Nanobody substitutions against a bacterial GCN5-related N-acetyltransferase

The target was a bacterial GCN5-related N-acetyltransferase: MKVVEQVWENFLISTDPRKLNVGAIHHFLCYHSSWSKGIPLDRVQKSIDQSLNFGVYDEDRQIGFARIISDYSTIAYLGDVYLLDEYRGKGISKRMMDTILGHPELQGLRRWILLTNTAEWLYEKYGFVKVPHPEWYMEKFNSKVYERES

The starting nanobody (VHH), numbered sequentially along its chain, was: EVQLLESGGGEVQPGGSLRLSCAASGFTFSKNGVSWYRQAPGKQREWVSTIYKRGTTKYAESVKGRFTISRDNAKNTLYLQMSSLRAEDTAVYYCAKRARSSYVVYIPGQLPFYWGQGTLVTVKP

Modelled complex:
């Protein structure tokens, strides 16, 4: 797959998998996210291997991430989006959304899906809305999937 | 027009030292990270070292402790000080700068870089 990059100031957004700092991504998701606490490193690695990934960098330092699950034809799921707190307020999230939604392989999709607790304000700027029929939503959720088994 | 001109290559004995230079023009040198790459006969071009605009440096594992990258922003010049040279360091060394586009799409292995013409370093067996 072709690599997409956007550069401005000291910052880079890149889909090049060789630039990803999987250890840093795992650290954030496992210890600092509200949605993936306890996720093992090997699960993070597998999810990255099966996804289109956007790394966000300040020169050599990874400062953010986003992951897309998609068939590149009908639907995309946007998940694991984060930006380190000290980098907020610098327009980086806008650049992330521009790069993700502008990706050449993700055009013409019928549906984009994401889950957010705290960032509805951001995604609404890009045309995301609360689902019009929440009563049609079904999920099978295992809240204990990352807990240690005995 | 972006131009990168390497110099300082030559033949050297094992354990010897060389200093490569790259004269840059056609862009604001101080606002860009710049890199050294090398290509040995019959091999793919490989990354050697990068110096970022804030002065942070990074090195390929194969050259850590032996090579030092530096820059002189007043002279628009990138340097590579090579020491403790080995036969496997024999290669054409290239200065590289990321192509300017703020948005780019490329095939892996076709890096979106401006390259110099290279300077040959030969470490005698």
């Amino acid at each position: 797959m072709k690599v997409v990059e956007q550069v401005w100031e000291n910052f880079l957004i890149s889909t090049d998998p060789r630039k990803l700092n999987v250890g840093a991504i795992h650290h954030f998701l496992c210890y600092h996210s509200s949605w993936s606490k306890g996720i093992p490193l090997d699960r993070v690695q597998k999810s990255i291997d099966q996804s289109l990934n956007f790394g966000v960098y300040d020169e050599d330092r990874q400062i953010g991430f986003a992951r897309i699950i998609s068939d590149y034809s009908t639907i995309a799921y946007l998940g694991d989006v984060y930006l380190l707190d000290e980098y907020r307020g610098k327009g980086i999230s806008k650049r992330m959304m521009d790069t993700i939604l502008g990706h050449p392989e993700l055009q013409g999709l019928r549906r984009w899906i994401l889950l957010t607790n705290t960032a509805e304000w951001l995604y609404e700027k890009y045309g995301f809305v609360k689902v019009p029929h929440p009563e049609w939503y079904m999920e099978k959720f295992n809240s204990k999937v990352y807990e240690r088994e005995s | 027009e972006v131009q990168l001109l390497e110099s300082g290559g030559g033949e050297v004995q094992p354990g010897g030292s060389l200093r490569l230079s790259c004269a840059a023009s056609g862009f604001t040198f101080s606002k860009n990270g710049v890199s050294w790459y090398r290509q040995a006969p019959g091999k793919q071009r490989e990354w050697v070292s990068t110096i970022y605009k804030r002065g942070t440096t990074k090195y390929a594992e194969s050259v850590k402790g032996r090579f030092t990258i530096s820059r002189d922003n007043a002279k628009n010049t990138l340097y590579l000080q090579m020491s403790s040279l080995r036969a496997e360091d024999t290669a054409v060394y290239y200065c590289a700068k990321r192509a300017r586009s703020s948005y780019v799409v490329y095939i892996p292995g076709q890096l979106p870089f401006y390259w110099g013409q290279g300077t040959l370093v030969t470490v005698k067996p």

All structures and binding changes described here were computational predictions, not laboratory measurements.

The first design carried I107A in the nanobody's CDR3, and computed binding went down relative to the start. I107 had rested against target K2, whose side chain offers a hydrocarbon stretch below its charged tip. Alanine probably covered less of that surface, although the variant could not be placed on the target with confidence.

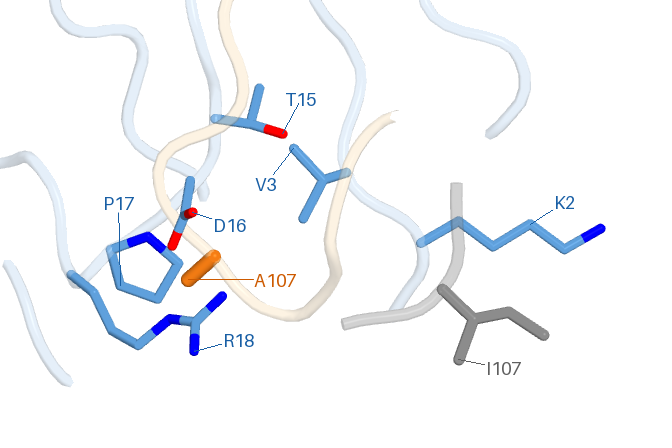
I107A overlaid on the earlier pose, with the old side chain in gray, the new one in orange, and target residues including K2 and V3 in blue. Each close-up shows one of several predicted models, with close polar atoms joined by dashes; some don't hold up in repeat predictions, and the text doesn't count them.

With Y103K, also made in the starting CDR3, computed binding went down sharply. The tyrosine had lain against V4 on a target strand, and no reliable arrangement emerged for the lysine variant. A flexible, charged side chain was plausibly a poor replacement for a broad ring beside a nonpolar valine.

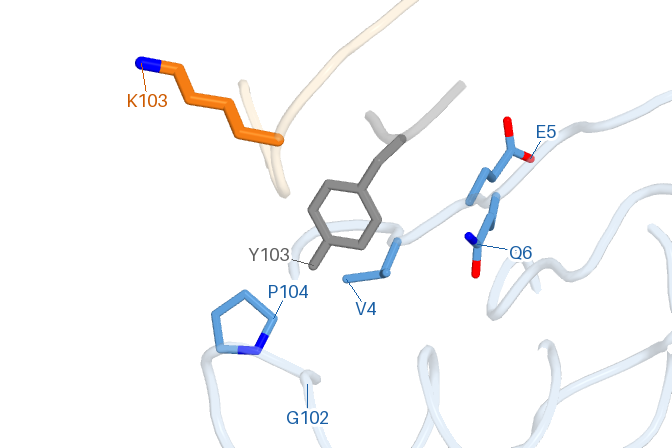
Y103K overlaid on the earlier pose, with target V4, E5, Q6, G102 and P104.

L111K, farther along CDR3, sent computed binding far below that of the start. L111 had only grazed target R18, which hardly explained so large a loss, and the variant's placement was uncertain. Lysine may have been repelled by the arginine, or the leucine may have helped support its own loop.

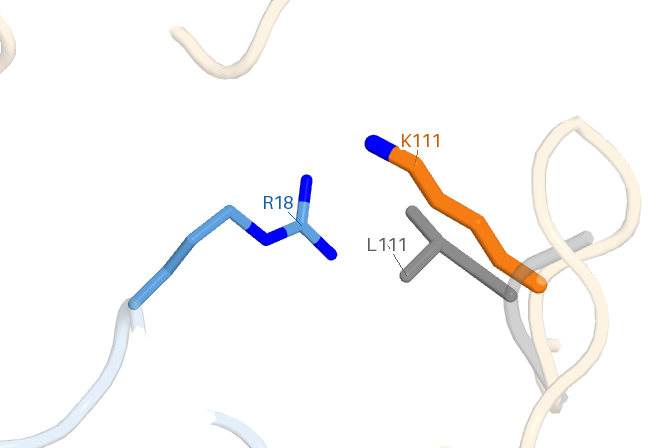
L111K superimposed on the earlier pose, beside target R18.

The next design made V105I in CDR3, and computed binding dropped steeply against the start. V105 had nestled against target K2 and V4. Isoleucine keeps the nonpolar, branched character and adds just one carbon, so the loss suggested a tight fit, though there was no dependable structure to confirm crowding.

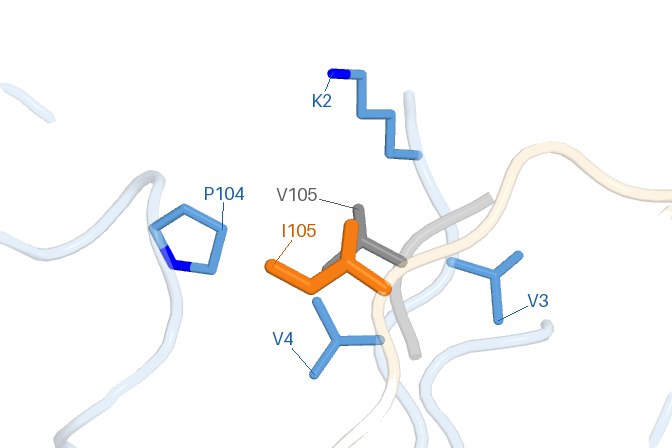
V105I with target K2, V3, V4 and P104.

S102L in CDR3 lowered computed binding from the starting level. S102 had formed a backbone-to-backbone hydrogen bond with target V7, while the leucine's contacts remained unresolved. Such a bond does not use the side chain, so added bulk may have made it harder for the main chain to line up.

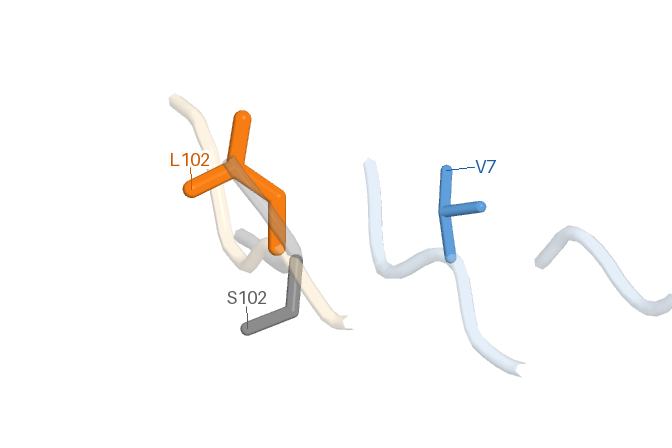
S102L next to target V7.

In CDR2, Y52G brought computed binding down a long way from the start. Y52 had leaned on E59 and D60 in an acidic target loop. The variant had no trustworthy bound structure, but glycine leaves no side chain to make that contact and may also have loosened CDR2.

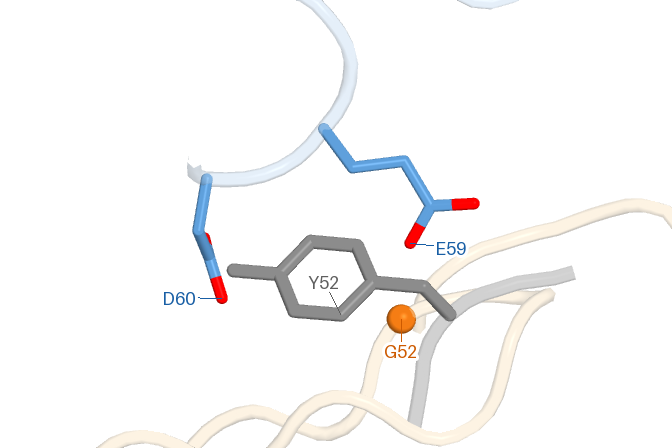
Y52G with target E59 and D60.

V104H in CDR3 caused a large fall in computed binding compared with the start. The backbone of V104 had hydrogen-bonded to that of target E5, between similar bonds from nanobody S102 to target V7 and nanobody Y106 to target V3. Valine favors the extended shape of such strand pairing. Histidine may have disturbed it, though its position could not be established.

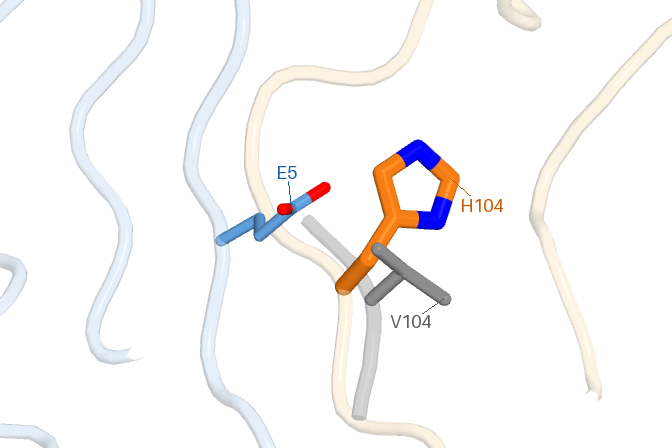
V104H beside target E5.

Y52K was then tried in the starting CDR2, and computed binding went down. A positive charge might seem a natural partner for target E59 and D60, which the ring had touched, but no convincing complex showed it pairing with them. The loss was smaller than with glycine, suggesting that lysine made up for only part of what the ring supplied.

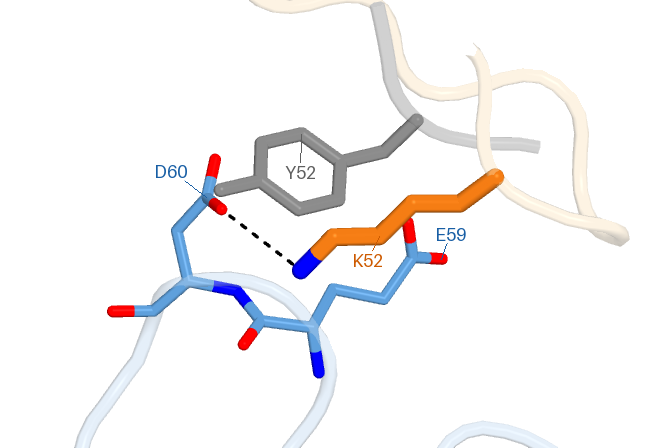
Y52K with target E59 and D60.

With Y103I in CDR3, computed binding fell far below the starting level. Where isoleucine would sit, in place of the tyrosine against target V4, was unclear. Together with the lysine result, this suggested that nonpolar character alone was insufficient and that tyrosine's shape or hydroxyl mattered.

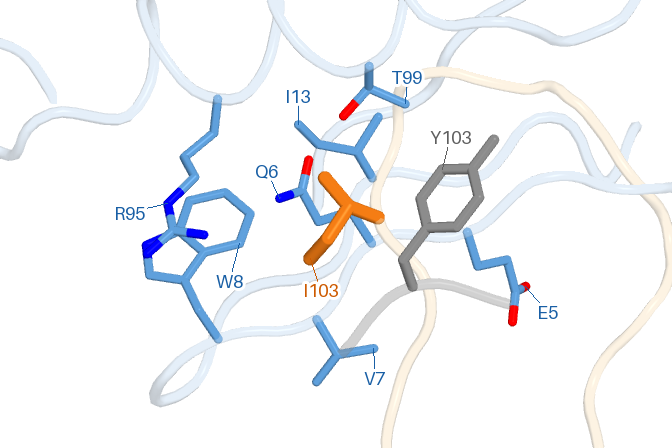
Y103I laid over the earlier pose, with target residues including E5, Q6, V7 and W8.

S102M in CDR3 took computed binding down, leaving the start as the best design so far. The prediction was too uncertain to show whether the backbone bond to target V7 survived. Methionine is unbranched and more flexible than leucine, yet both lost ground, pointing to size as the likelier problem.

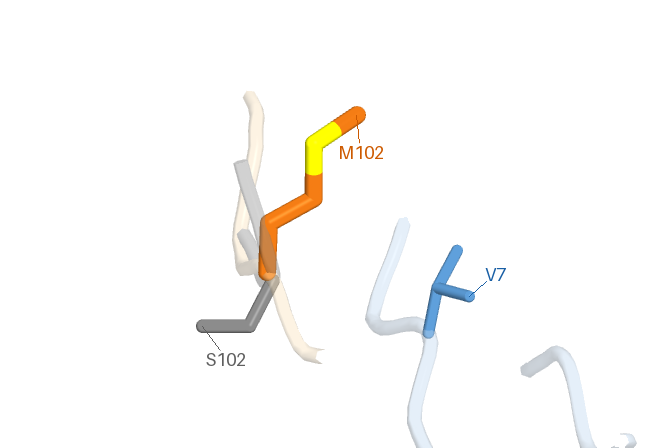
S102M next to target V7.

G33P in CDR1 made computed binding go up, and this became the best design so far. Neither the glycine nor the proline kept a consistent contact with the target, so direct contacts did not explain the gain. Proline restricts backbone motion and may have helped hold the neighboring binding loops in a useful shape.

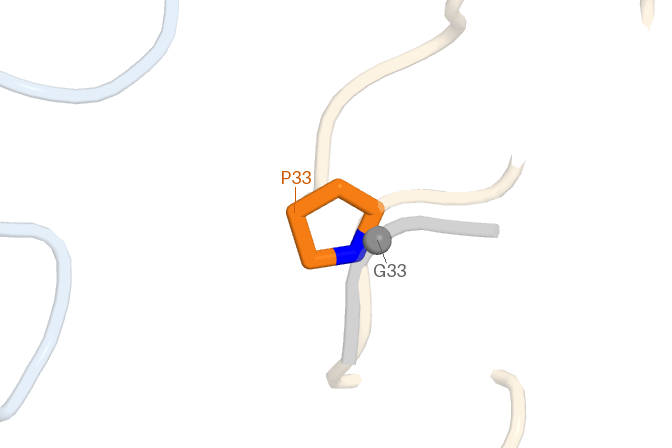
G33P, with no target residue near enough to be drawn.

Adding R54Q in CDR2 to the G33P design drove computed binding sharply down. R54 had formed salt bridges with target D58 and E59, and had also lain against E59 and made a backbone hydrogen bond to it. The glutamine variant could not be positioned reliably. Glutamine can form hydrogen bonds but is shorter and neutral, so lost charge pairing was the likely cause. R54 was retained.

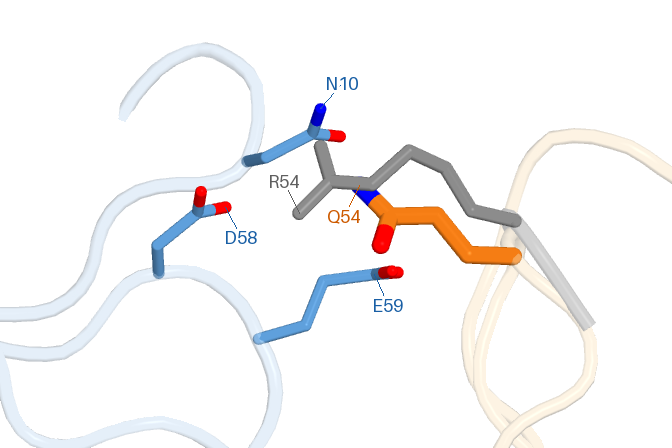
R54Q with target N10, D58 and E59.

When S102G in CDR3 was added to the G33P design, computed binding went up by a large margin, making G33P+S102G the best design so far. Glycine kept the backbone hydrogen bond to target V7, and neighboring nanobody S101 now settled against V7 too. Over in CDR2, R54 gained a salt bridge with target D60 and a hydrogen bond to the backbone of target D58. Glycine takes little room and allows backbone angles that other residues resist, which may have let both loops seat better. That reading also fit the losses with leucine and methionine.

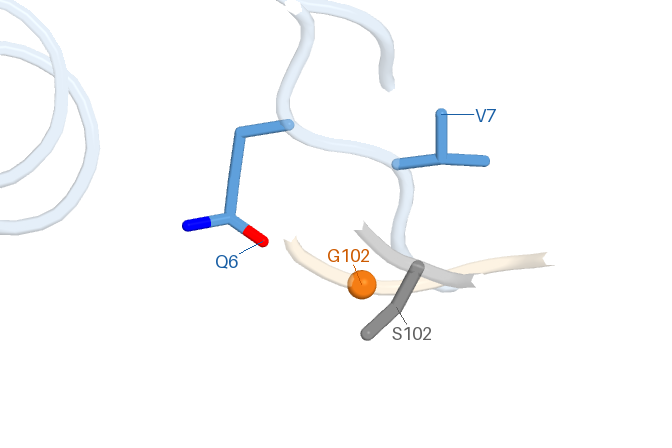
S102G with target Q6 and V7.

S101L, made in CDR3 of G33P+S102G, left computed binding essentially unchanged and was not carried forward. Both serine and leucine touched target V7. A larger nonpolar side chain was apparently tolerated here, but offered no clear benefit.

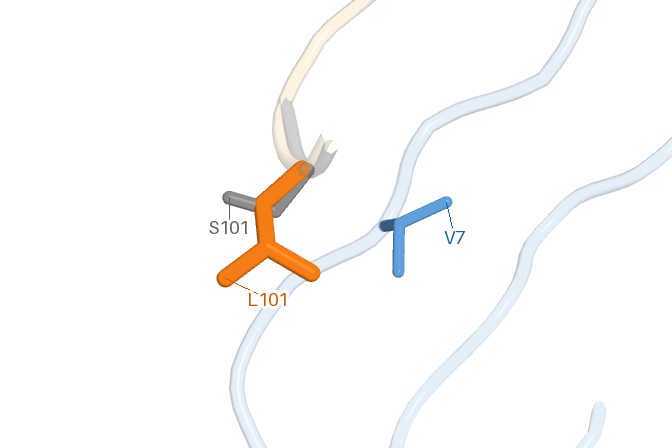
S101L beside target V7.

Y103L in CDR3 reduced computed binding relative to G33P+S102G. In that design, Y103 had contacted target V4, hydrogen-bonded to the backbone of the target's own G102, and used its backbone to bond with target Q6. Leucine kept only the Q6 bond, consistent with its having neither ring nor hydroxyl. Nanobody R54 also lost its salt bridge to target D60 and its bond to the backbone of target D58, suggesting that the fit of CDR3 affected how CDR2 sat.

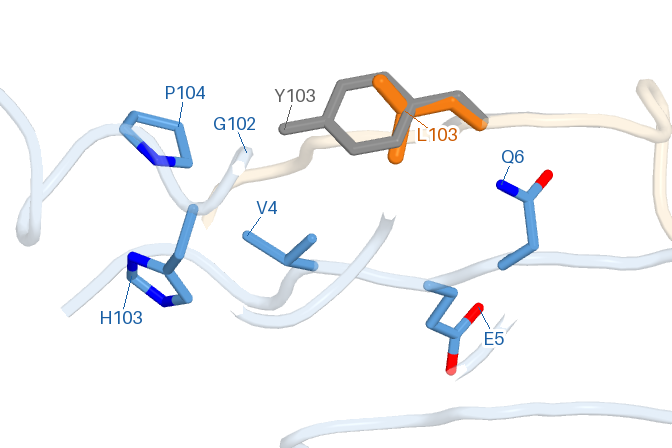
Y103L with target residues including V4, Q6 and G102.

The best design overall was G33P+S102G, with a confidently predicted interface and computed binding far above that of the start. Its sequence was: EVQLLESGGGEVQPGGSLRLSCAASGFTFSKNPVSWYRQAPGKQREWVSTIYKRGTTKYAESVKGRFTISRDNAKNTLYLQMSSLRAEDTAVYYCAKRARSGYVVYIPGQLPFYWGQGTLVTVKP

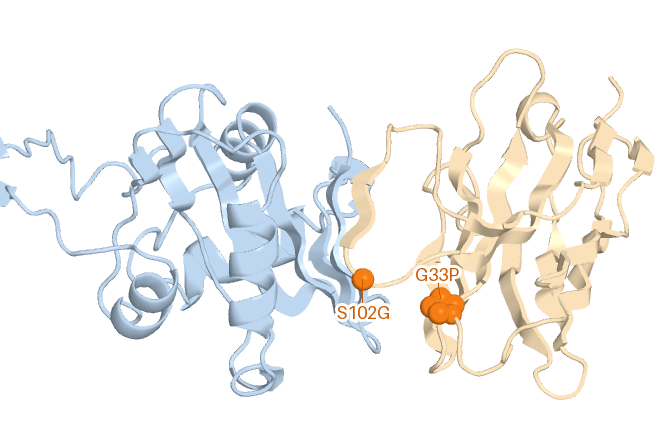
The whole final complex, with the target in pale blue, the nanobody in pale orange, and the G33P+S102G substitutions as orange spheres.

For this target, the predictions favored a CDR3 running alongside the N-terminal strand, with the backbones of nanobody G102, V104 and Y106 bonded to target V7, E5 and V3, respectively. Among the nanobody residues tried, they preferred glycine at 102, tyrosine at 103 for both surface contact and hydrogen bonding, compact valines at 104 and 105, and isoleucine at 107 against target K2. Position 101 accepted serine or leucine. Nanobody R98 formed a salt bridge with target E5, and Y106 hydrogen-bonded to the same residue, though neither was varied.

At the target's acidic D58, E59 and D60 patch, the predictions favored an aromatic ring at nanobody position 52 and a positively charged arginine at 54, with further contacts from the untested K53, T56 and K58. Away from the main contacts, they preferred proline at 33 and leucine at 111. The nanobody changes to avoid, as far as computed binding went, were added bulk at 102, 104 or 105, trimming 107, replacing the tyrosine at 52 or 103, removing the charge at 54, and putting lysine at 111.